# Reading a nanobody interface, substitution by substitution

The target is a protein from Actinoplanes xinjiangensis containing a putative glycosyl hydrolase family 98 carbohydrate-binding module: MDLEPVAGAALIRVTAASVFDLPCATNTDRDRERAVRFAVPRGYGGFRSRVVSSGIRDIARLDVRGDNKTLTSVPFTPGQSEVDVSTAVAGHAVLELRITCARPGGAVTFFNAALTR

The starting binder is a nanobody (VHH): QVQLVESGGGSVQPGESLRLSCQASGRLSEFPMVAWYRQAPGKQRELVARILLSGTPLYGDSAWGRFTISRDNTRNTVYLQMTSLNVEDTAVYYCNGIRYDPRNGFGLADYWGRGTQVTVSS

Folding the sequences together gives this model.
Amino acid sequence: MDLEPVAGAALIRVTAASVFDLPCATNTDRDRERAVRFAVPRGYGGFRSRVVSSGIRDIARLDVRGDNKTLTSVPFTPGQSEVDVSTAVAGHAVLELRITCARPGGAVTFFNAALTR
Amino acid sequence: QVQLVESGGGSVQPGESLRLSCQASGRLSEFPMVAWYRQAPGKQRELVARILLSGTPLYGDSAWGRFTISRDNTRNTVYLQMTSLNVEDTAVYYCNGIRYDPRNGFGLADYWGRGTQVTVSS
């Protein structure tokens, strides 16, 4: 799933339609990793989101990447957990959110995801 | 104050069906995620299913293939349709909702219902 960020305001709340998850899908080669990508418009230097994990079966890792470079990694273990993700993305053209999971099952869900100035 | 109220629990025989309801006292559209959890005696609480505002579901192992989560915005209600029930499904079922915190645009507020008992016995 590829998403375009909402342009304009510095502290914009992503609409309900942009609440989304990255699932720990089946571990076929096509499903072992899941990613979503956003263009980073000029003038945006930050990314933030509240992230909630649900049903994770084993260790999972969320990578926030800019132009194929990992900027932040966040681990998740089984159970529900909630973390604030805040990453500097200035100078990058493409933001990627990528999950890698040791076992299939569960997901991480992004709330209030936004690019910030 | 926003509340989540479960209903539809009860006693049934193995193989039968039940539909649980979780009704939000406010607008369901304010809840980007609603989940059903259950807890059987002596066990840890486990995720049964959850649904995003988009309608995207996620099912736990216990529910896969037998249970369906859905939402009805006109009734402000999330449903858990349970079929092919067996004795291992006996538990208290809890509705959990995550709402955007209206005082803090980055924050989330977590809401739990009081639960509804489901008992499967012959």

The site is largely strand surface, with hydrophobic V19 and F111, charged D21, R48, R50 and E82, and loop residues R57, Q80 and N112 alongside. All structures and binding effects here are computed, not measured.

Numbering is sequential along each chain, not by an antibody scheme. Substituted residues belong to the binder, and the residues they touch belong to the target. Each trial modifies the reference, the best design so far.

## Trial 1

In CDR2, R50 forms a salt bridge with D21, L52 packs against T109, and L53 against A16. What do R50→D, L52→W and L53→F do?

Prediction: The set is computed to be strongly unfavorable, with no reliable pose. Placing an acid opposite target D21 probably turns attraction into repulsion, though the aromatics may contribute.

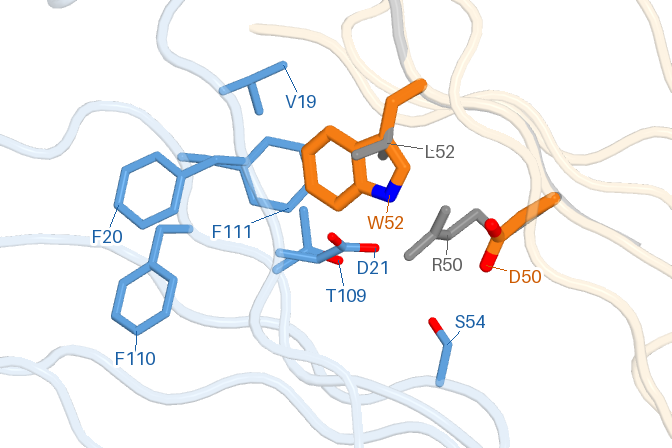
L52→W and R50→D overlaid on the reference pose near target V19, D21 and T109, with old side chains gray, new ones orange and target residues blue. In every panel, a dashed line is a polar contact in that particular model; the text goes by what most predictions agree on, which may be fewer bonds.

## Trial 2

Binder R50 pairs with D21, L52 meets T109, and CDR3's F106 rests on R48, S49 and D84. How do R50→H, L52→N and F106→K fare?

Prediction: No dependable pose emerges, and the variant is computed to be highly unfavorable. Shorter, mostly neutral histidine is unlikely to preserve the salt bridge, and lysine may repel target R48.

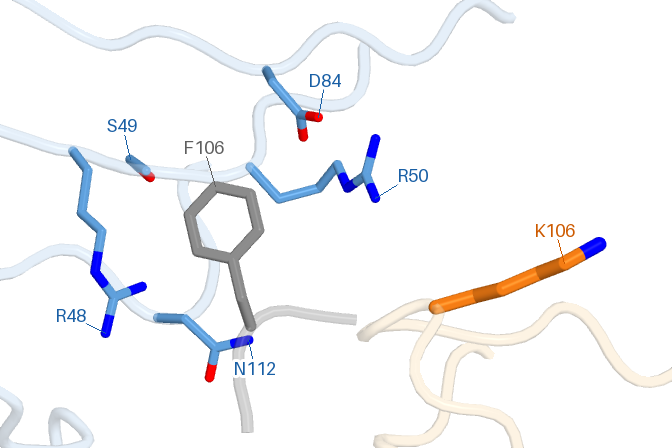
F106→K overlaid on the reference pose near target R48, S49 and D84.

## Trial 3

In CDR3, Y100 packs against F111 and N112, while the G105 backbone hydrogen-bonds to N112. What follows from Y100→P and G105→P?

Prediction: The pair is computed to be favorable and becomes the reference. P100 only grazes A16 and N112, P105 grazes N112, and binder M33 gains packing on T109. These contacts hardly explain the gain; the prolines may stiffen the loop helpfully.

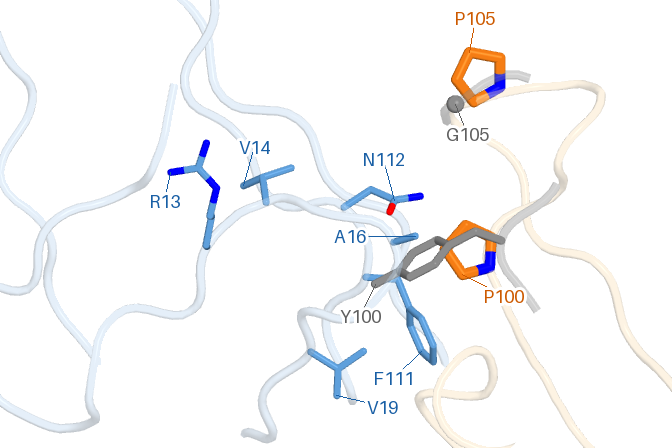
Y100→P and G105→P near target A16, F111 and N112.

## Trial 4

Binder R50 pairs with D21, and CDR3's G107 brushes target R50 and N112. What is the effect of R50→A with G107→K?

Prediction: The effect is computed to be very unfavorable, leaving the pose uncertain. Alanine cannot form the salt bridge, a likely cause, although lysine's share is not isolated.

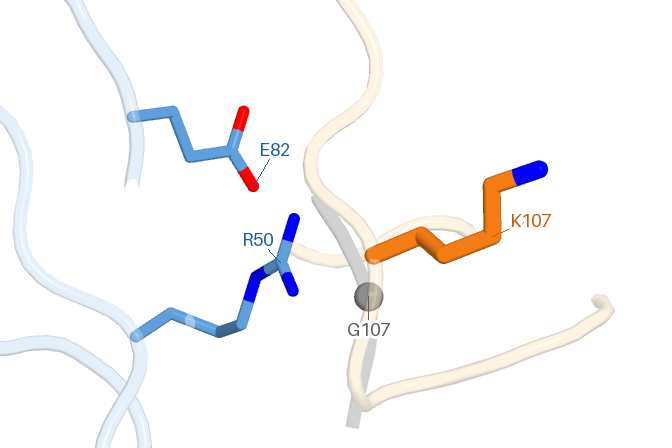
G107→K overlaid on the reference pose near target R50 and E82.

## Trial 5

CDR1's P32 packs against V19 and F111. L52 now just skims V19, D21 and T109, and CDR3's D110 skims Q80. What about P32→F, L52→P and D110→R?

Prediction: Together they are computed to be strongly unfavorable, without a credible pose. Proline may distort CDR2 close to the salt bridge, but no single cause can be assigned.

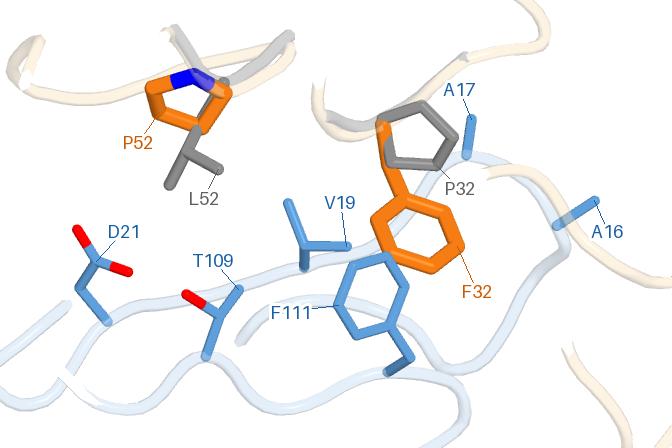
P32→F and L52→P overlaid on the reference pose near target V19, D21 and F111.

## Trial 6

P32 sits on V19 and F111, neighboring M33 on T109 and F111, and L52 lightly meets V19, D21 and T109. How does the interface respond to P32→W, M33→L and L52→V?

Prediction: The response is computed to be markedly unfavorable, and placement becomes unreliable. All three stay hydrophobic, suggesting that shape matters here as well as chemistry.

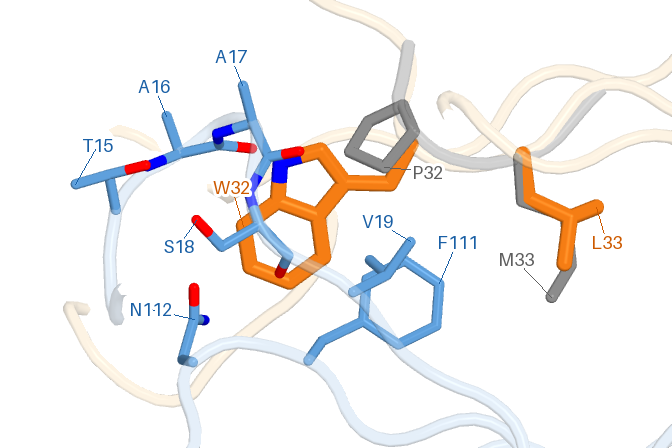
P32→W and M33→L overlaid on the reference pose near target V19 and F111.

## Trial 7

P32 contacts V19 and F111, L53 grazes A17, and G107 grazes target R50 and N112. Where do P32→L, L53→V and G107→Y lead?

Prediction: This variant, computed to be very unfavorable, has no trustworthy pose. Losing both proline's rigidity and glycine's flexibility may reshape CDR1 and CDR3.

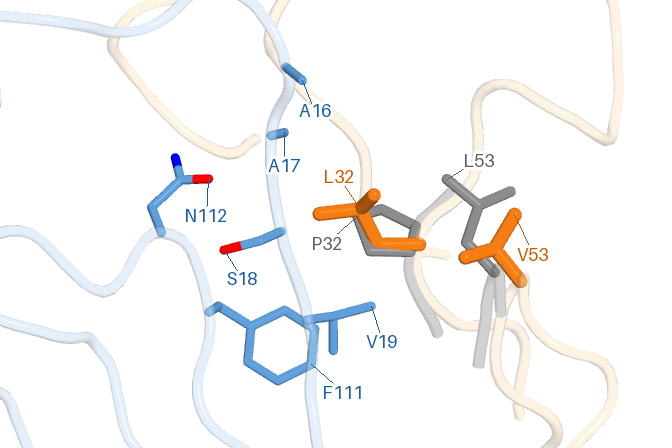
P32→L and L53→V near target A17, V19 and F111.

## Trial 8

P32 lies against V19 and F111, while in CDR2, L53 brushes A17 and Y59 brushes R57. What happens with P32→T, L53→T and Y59→N?

Prediction: The combination is computed to be highly unfavorable, with no convincing pose. Polar threonine may suit the V19–F111 patch poorly, and losing Y59 could unsettle the binder itself.

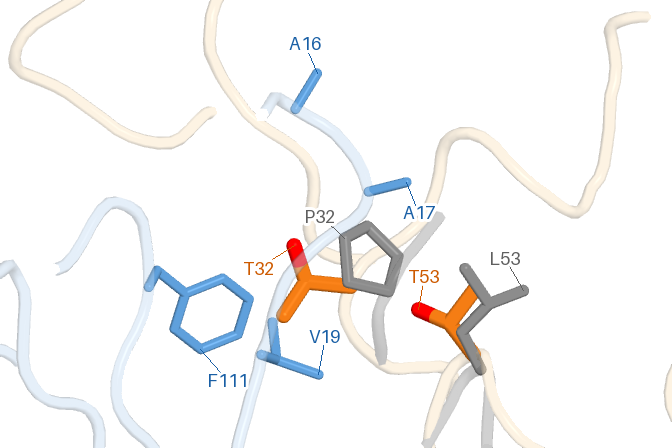
P32→T and L53→T overlaid on the reference pose near target A17, V19 and F111.

## Trial 9

CDR2's T56 lightly touches D21. In CDR3, R103 has no lasting contact and D110 skims Q80. What comes of T56→S, R103→A and D110→Y?

Prediction: Computed to be favorable, this set becomes the reference. Y110 hydrogen-bonds to E82 and packs against it, while S56 still grazes D21 and A103 makes no stable contact. Replacing an acid near target E82 with a hydrogen-bond donor plausibly helps, though it is not tested alone.

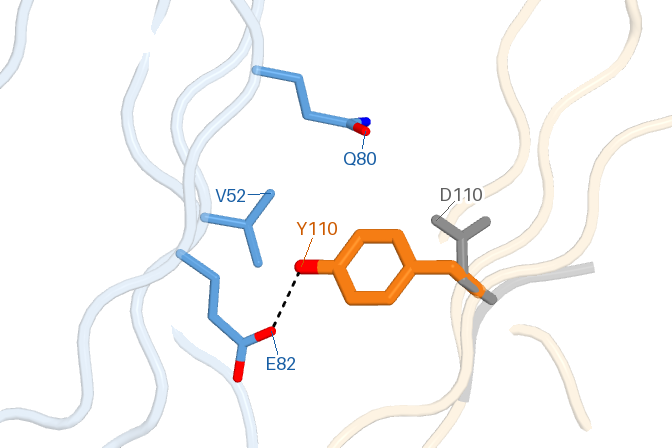
D110→Y near target V52, Q80 and E82.

## Trial 10

P100 grazes N112, while CDR2's P57 and CDR3's N104 make no persistent contact. How do P57→E, P100→S and N104→D compare?

Prediction: They are computed to be favorable and carry forward. S100 hydrogen-bonds to N112, D104 brushes target R50, and E57 stays clear. Elsewhere, binder L52 gains packing on D21 and T109, and S56 hydrogen-bonds to D21. Serine's small hydroxyl group seems to suit N112's amide, but tighter CDR2 contact may matter too.

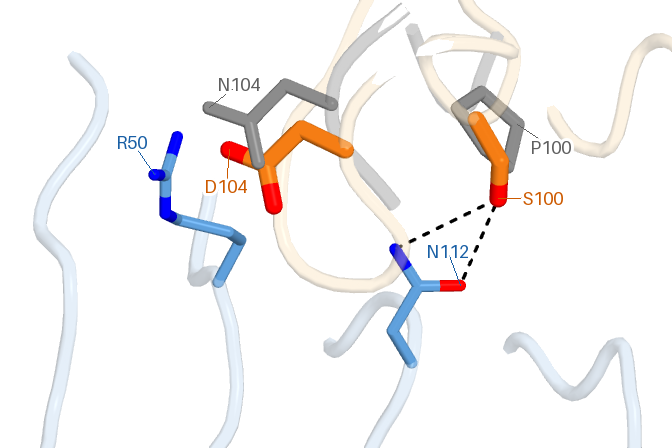
P100→S and N104→D near target R50 and N112.

## Trial 11

G107 skims target R50 and N112, and L108 packs against target R50, E82 and F111. What do G107→K and L108→S bring?

Prediction: The pair is computed to be unfavorable. The K107 backbone hydrogen-bonds to target R50. S108 packs on that arginine and hydrogen-bonds to it and E82, but loses F111. The new polar bonds apparently fail to repay the lost hydrophobic packing.

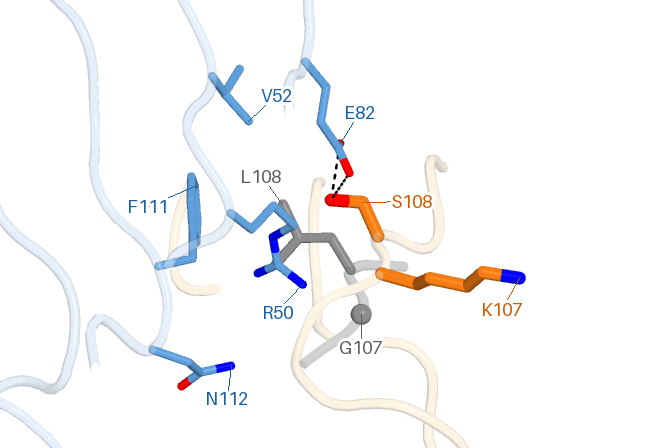
L108→S and G107→K near target R50, E82 and F111.

## Trial 12

F106 now packs on R48, its backbone hydrogen-bonding to target R50. G107 skims target R50 and N112, and L108 contacts target R50, E82 and F111. What results from F106→M, G107→L and L108→I?

Prediction: The result is computed to be strongly unfavorable. M106 keeps R48 but loses the backbone bond, L107 has no lasting contact, and I108 keeps target R50 and F111 but loses E82. This stretch probably needs a particular shape, beyond hydrophobicity.

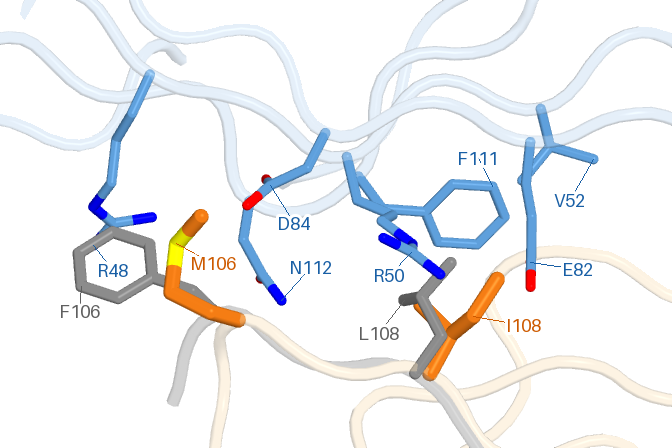
F106→M and L108→I near target R48, R50, E82 and F111.

## Trial 13

Binder R50 and S56 both engage D21, by salt bridge and hydrogen bond respectively, and F106 holds target R48 and R50. How do R50→N, S56→H and F106→Q perform?

Prediction: The pose is left in doubt, and the change is computed to be very unfavorable. Neutral asparagine cannot supply the charge pairing, and glutamine offers R48 no aromatic face; either could matter.

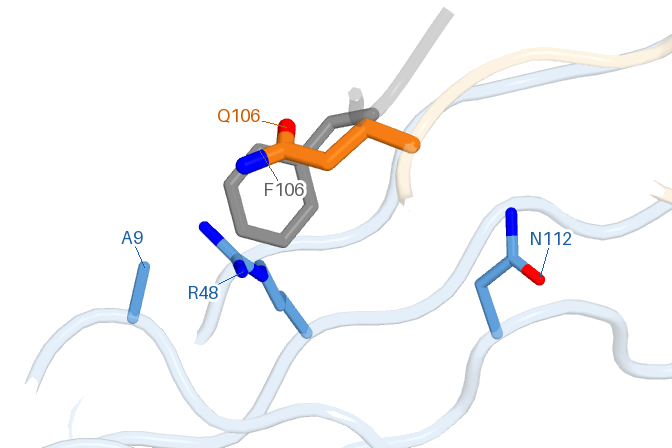
F106→Q near target A9, R48 and N112.

## Trial 14

L52 packs against V19, D21 and T109, and Y110 packs on and hydrogen-bonds to E82. What changes with L52→D and Y110→H?

Prediction: These substitutions are computed to be unfavorable. D52 keeps only V19, and H110 only the hydrogen bond. Binder R50 gains a hydrogen bond to T109 and F106 reaches L11, but F106's backbone bond and L108's packing on E82 disappear. An acid beside target D21 and a smaller ring at E82 may both cost.

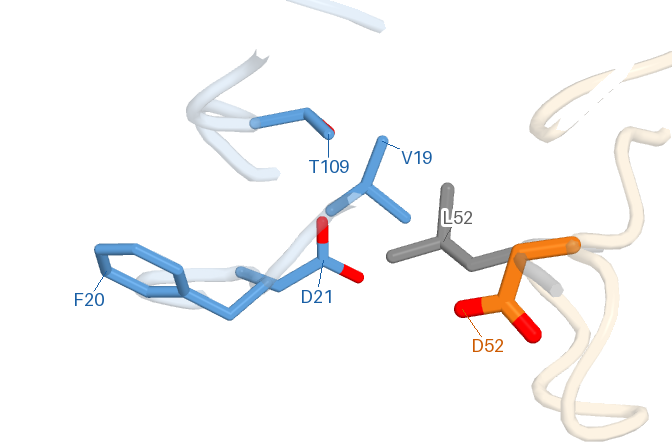
L52→D near target V19, D21 and T109.

## Trial 15

P32 rests on V19 and F111, G107 brushes target R50 and N112, and Y110 engages E82. What is the outcome of P32→F, G107→R and Y110→H?

Prediction: The trio is computed to be unfavorable. F32 adds S18 and N112 to proline's contacts, R107 finds no steady partner, and H110 retains just the E82 hydrogen bond. F106 reaches L11 but loses its backbone bond, while binder L47 leaves S54 and I98 leaves F111. Phenylalanine can evidently fit, though perhaps by shifting the binder.

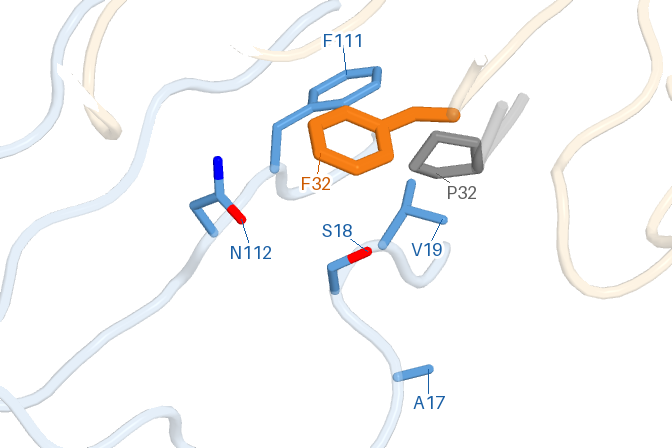
P32→F near target S18, V19, F111 and N112.

## Trial 16

Binder R50 pairs with D21, CDR3's I98 packs on F111, and F106 contacts target R48 and R50. What do R50→N, I98→V and F106→Q produce?

Prediction: They are computed to be highly unfavorable, yielding no reliable pose. Trial 13 shares R50→N and F106→Q and the same outcome, which points toward that pair without separating them.

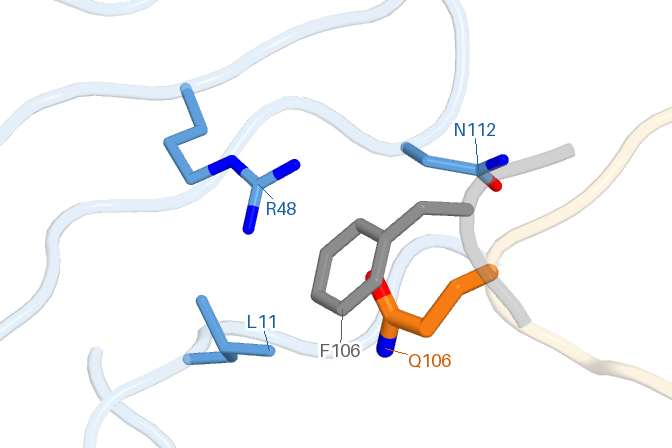
F106→Q near target L11, R48 and N112.

## The resulting design

The best design comes from trial 10: QVQLVESGGGSVQPGESLRLSCQASGRLSEFPMVAWYRQAPGKQRELVARILLSGSELYGDSAWGRFTISRDNTRNTVYLQMTSLNVEDTAVYYCNGIRSDPADPFGLAYYWGRGTQVTVSS

Relative to the start, it carries T56→S, P57→E, Y100→S, R103→A, N104→D, G105→P and D110→Y. It is computed to be far more favorable, with a confidently modelled interface.

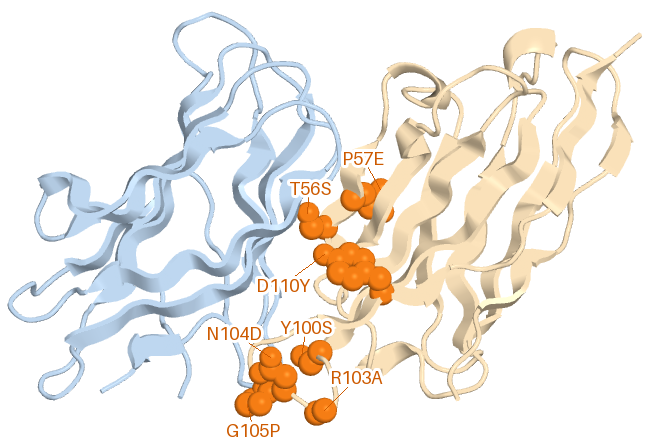
The final complex, with the target pale blue, the binder pale orange and side chains that differ from the start as orange spheres.

## What this target wants

The predictions favor arginine at binder position 50 opposite target D21, supported by serine at 56 and leucine at 52. They favor hydrophobic cover for target F111 from binder P32, M33, I98 and L108, with P32 also meeting V19.

In CDR3, they favor a small hydroxyl at 100 for target N112, phenylalanine at 106 against R48, glycine at 107, and tyrosine at 110 for E82. At the margins, binder Y37–target Q80, binder D61–target R57 and binder L58's packing on S54 and G106 persist but are never varied.

The predictions argue against removing binder R50, putting acids near target D21, replacing P32, enlarging position 107, or trading L108's packing for polar bonds. Because every trial combines substitutions, each single-position preference remains an inference.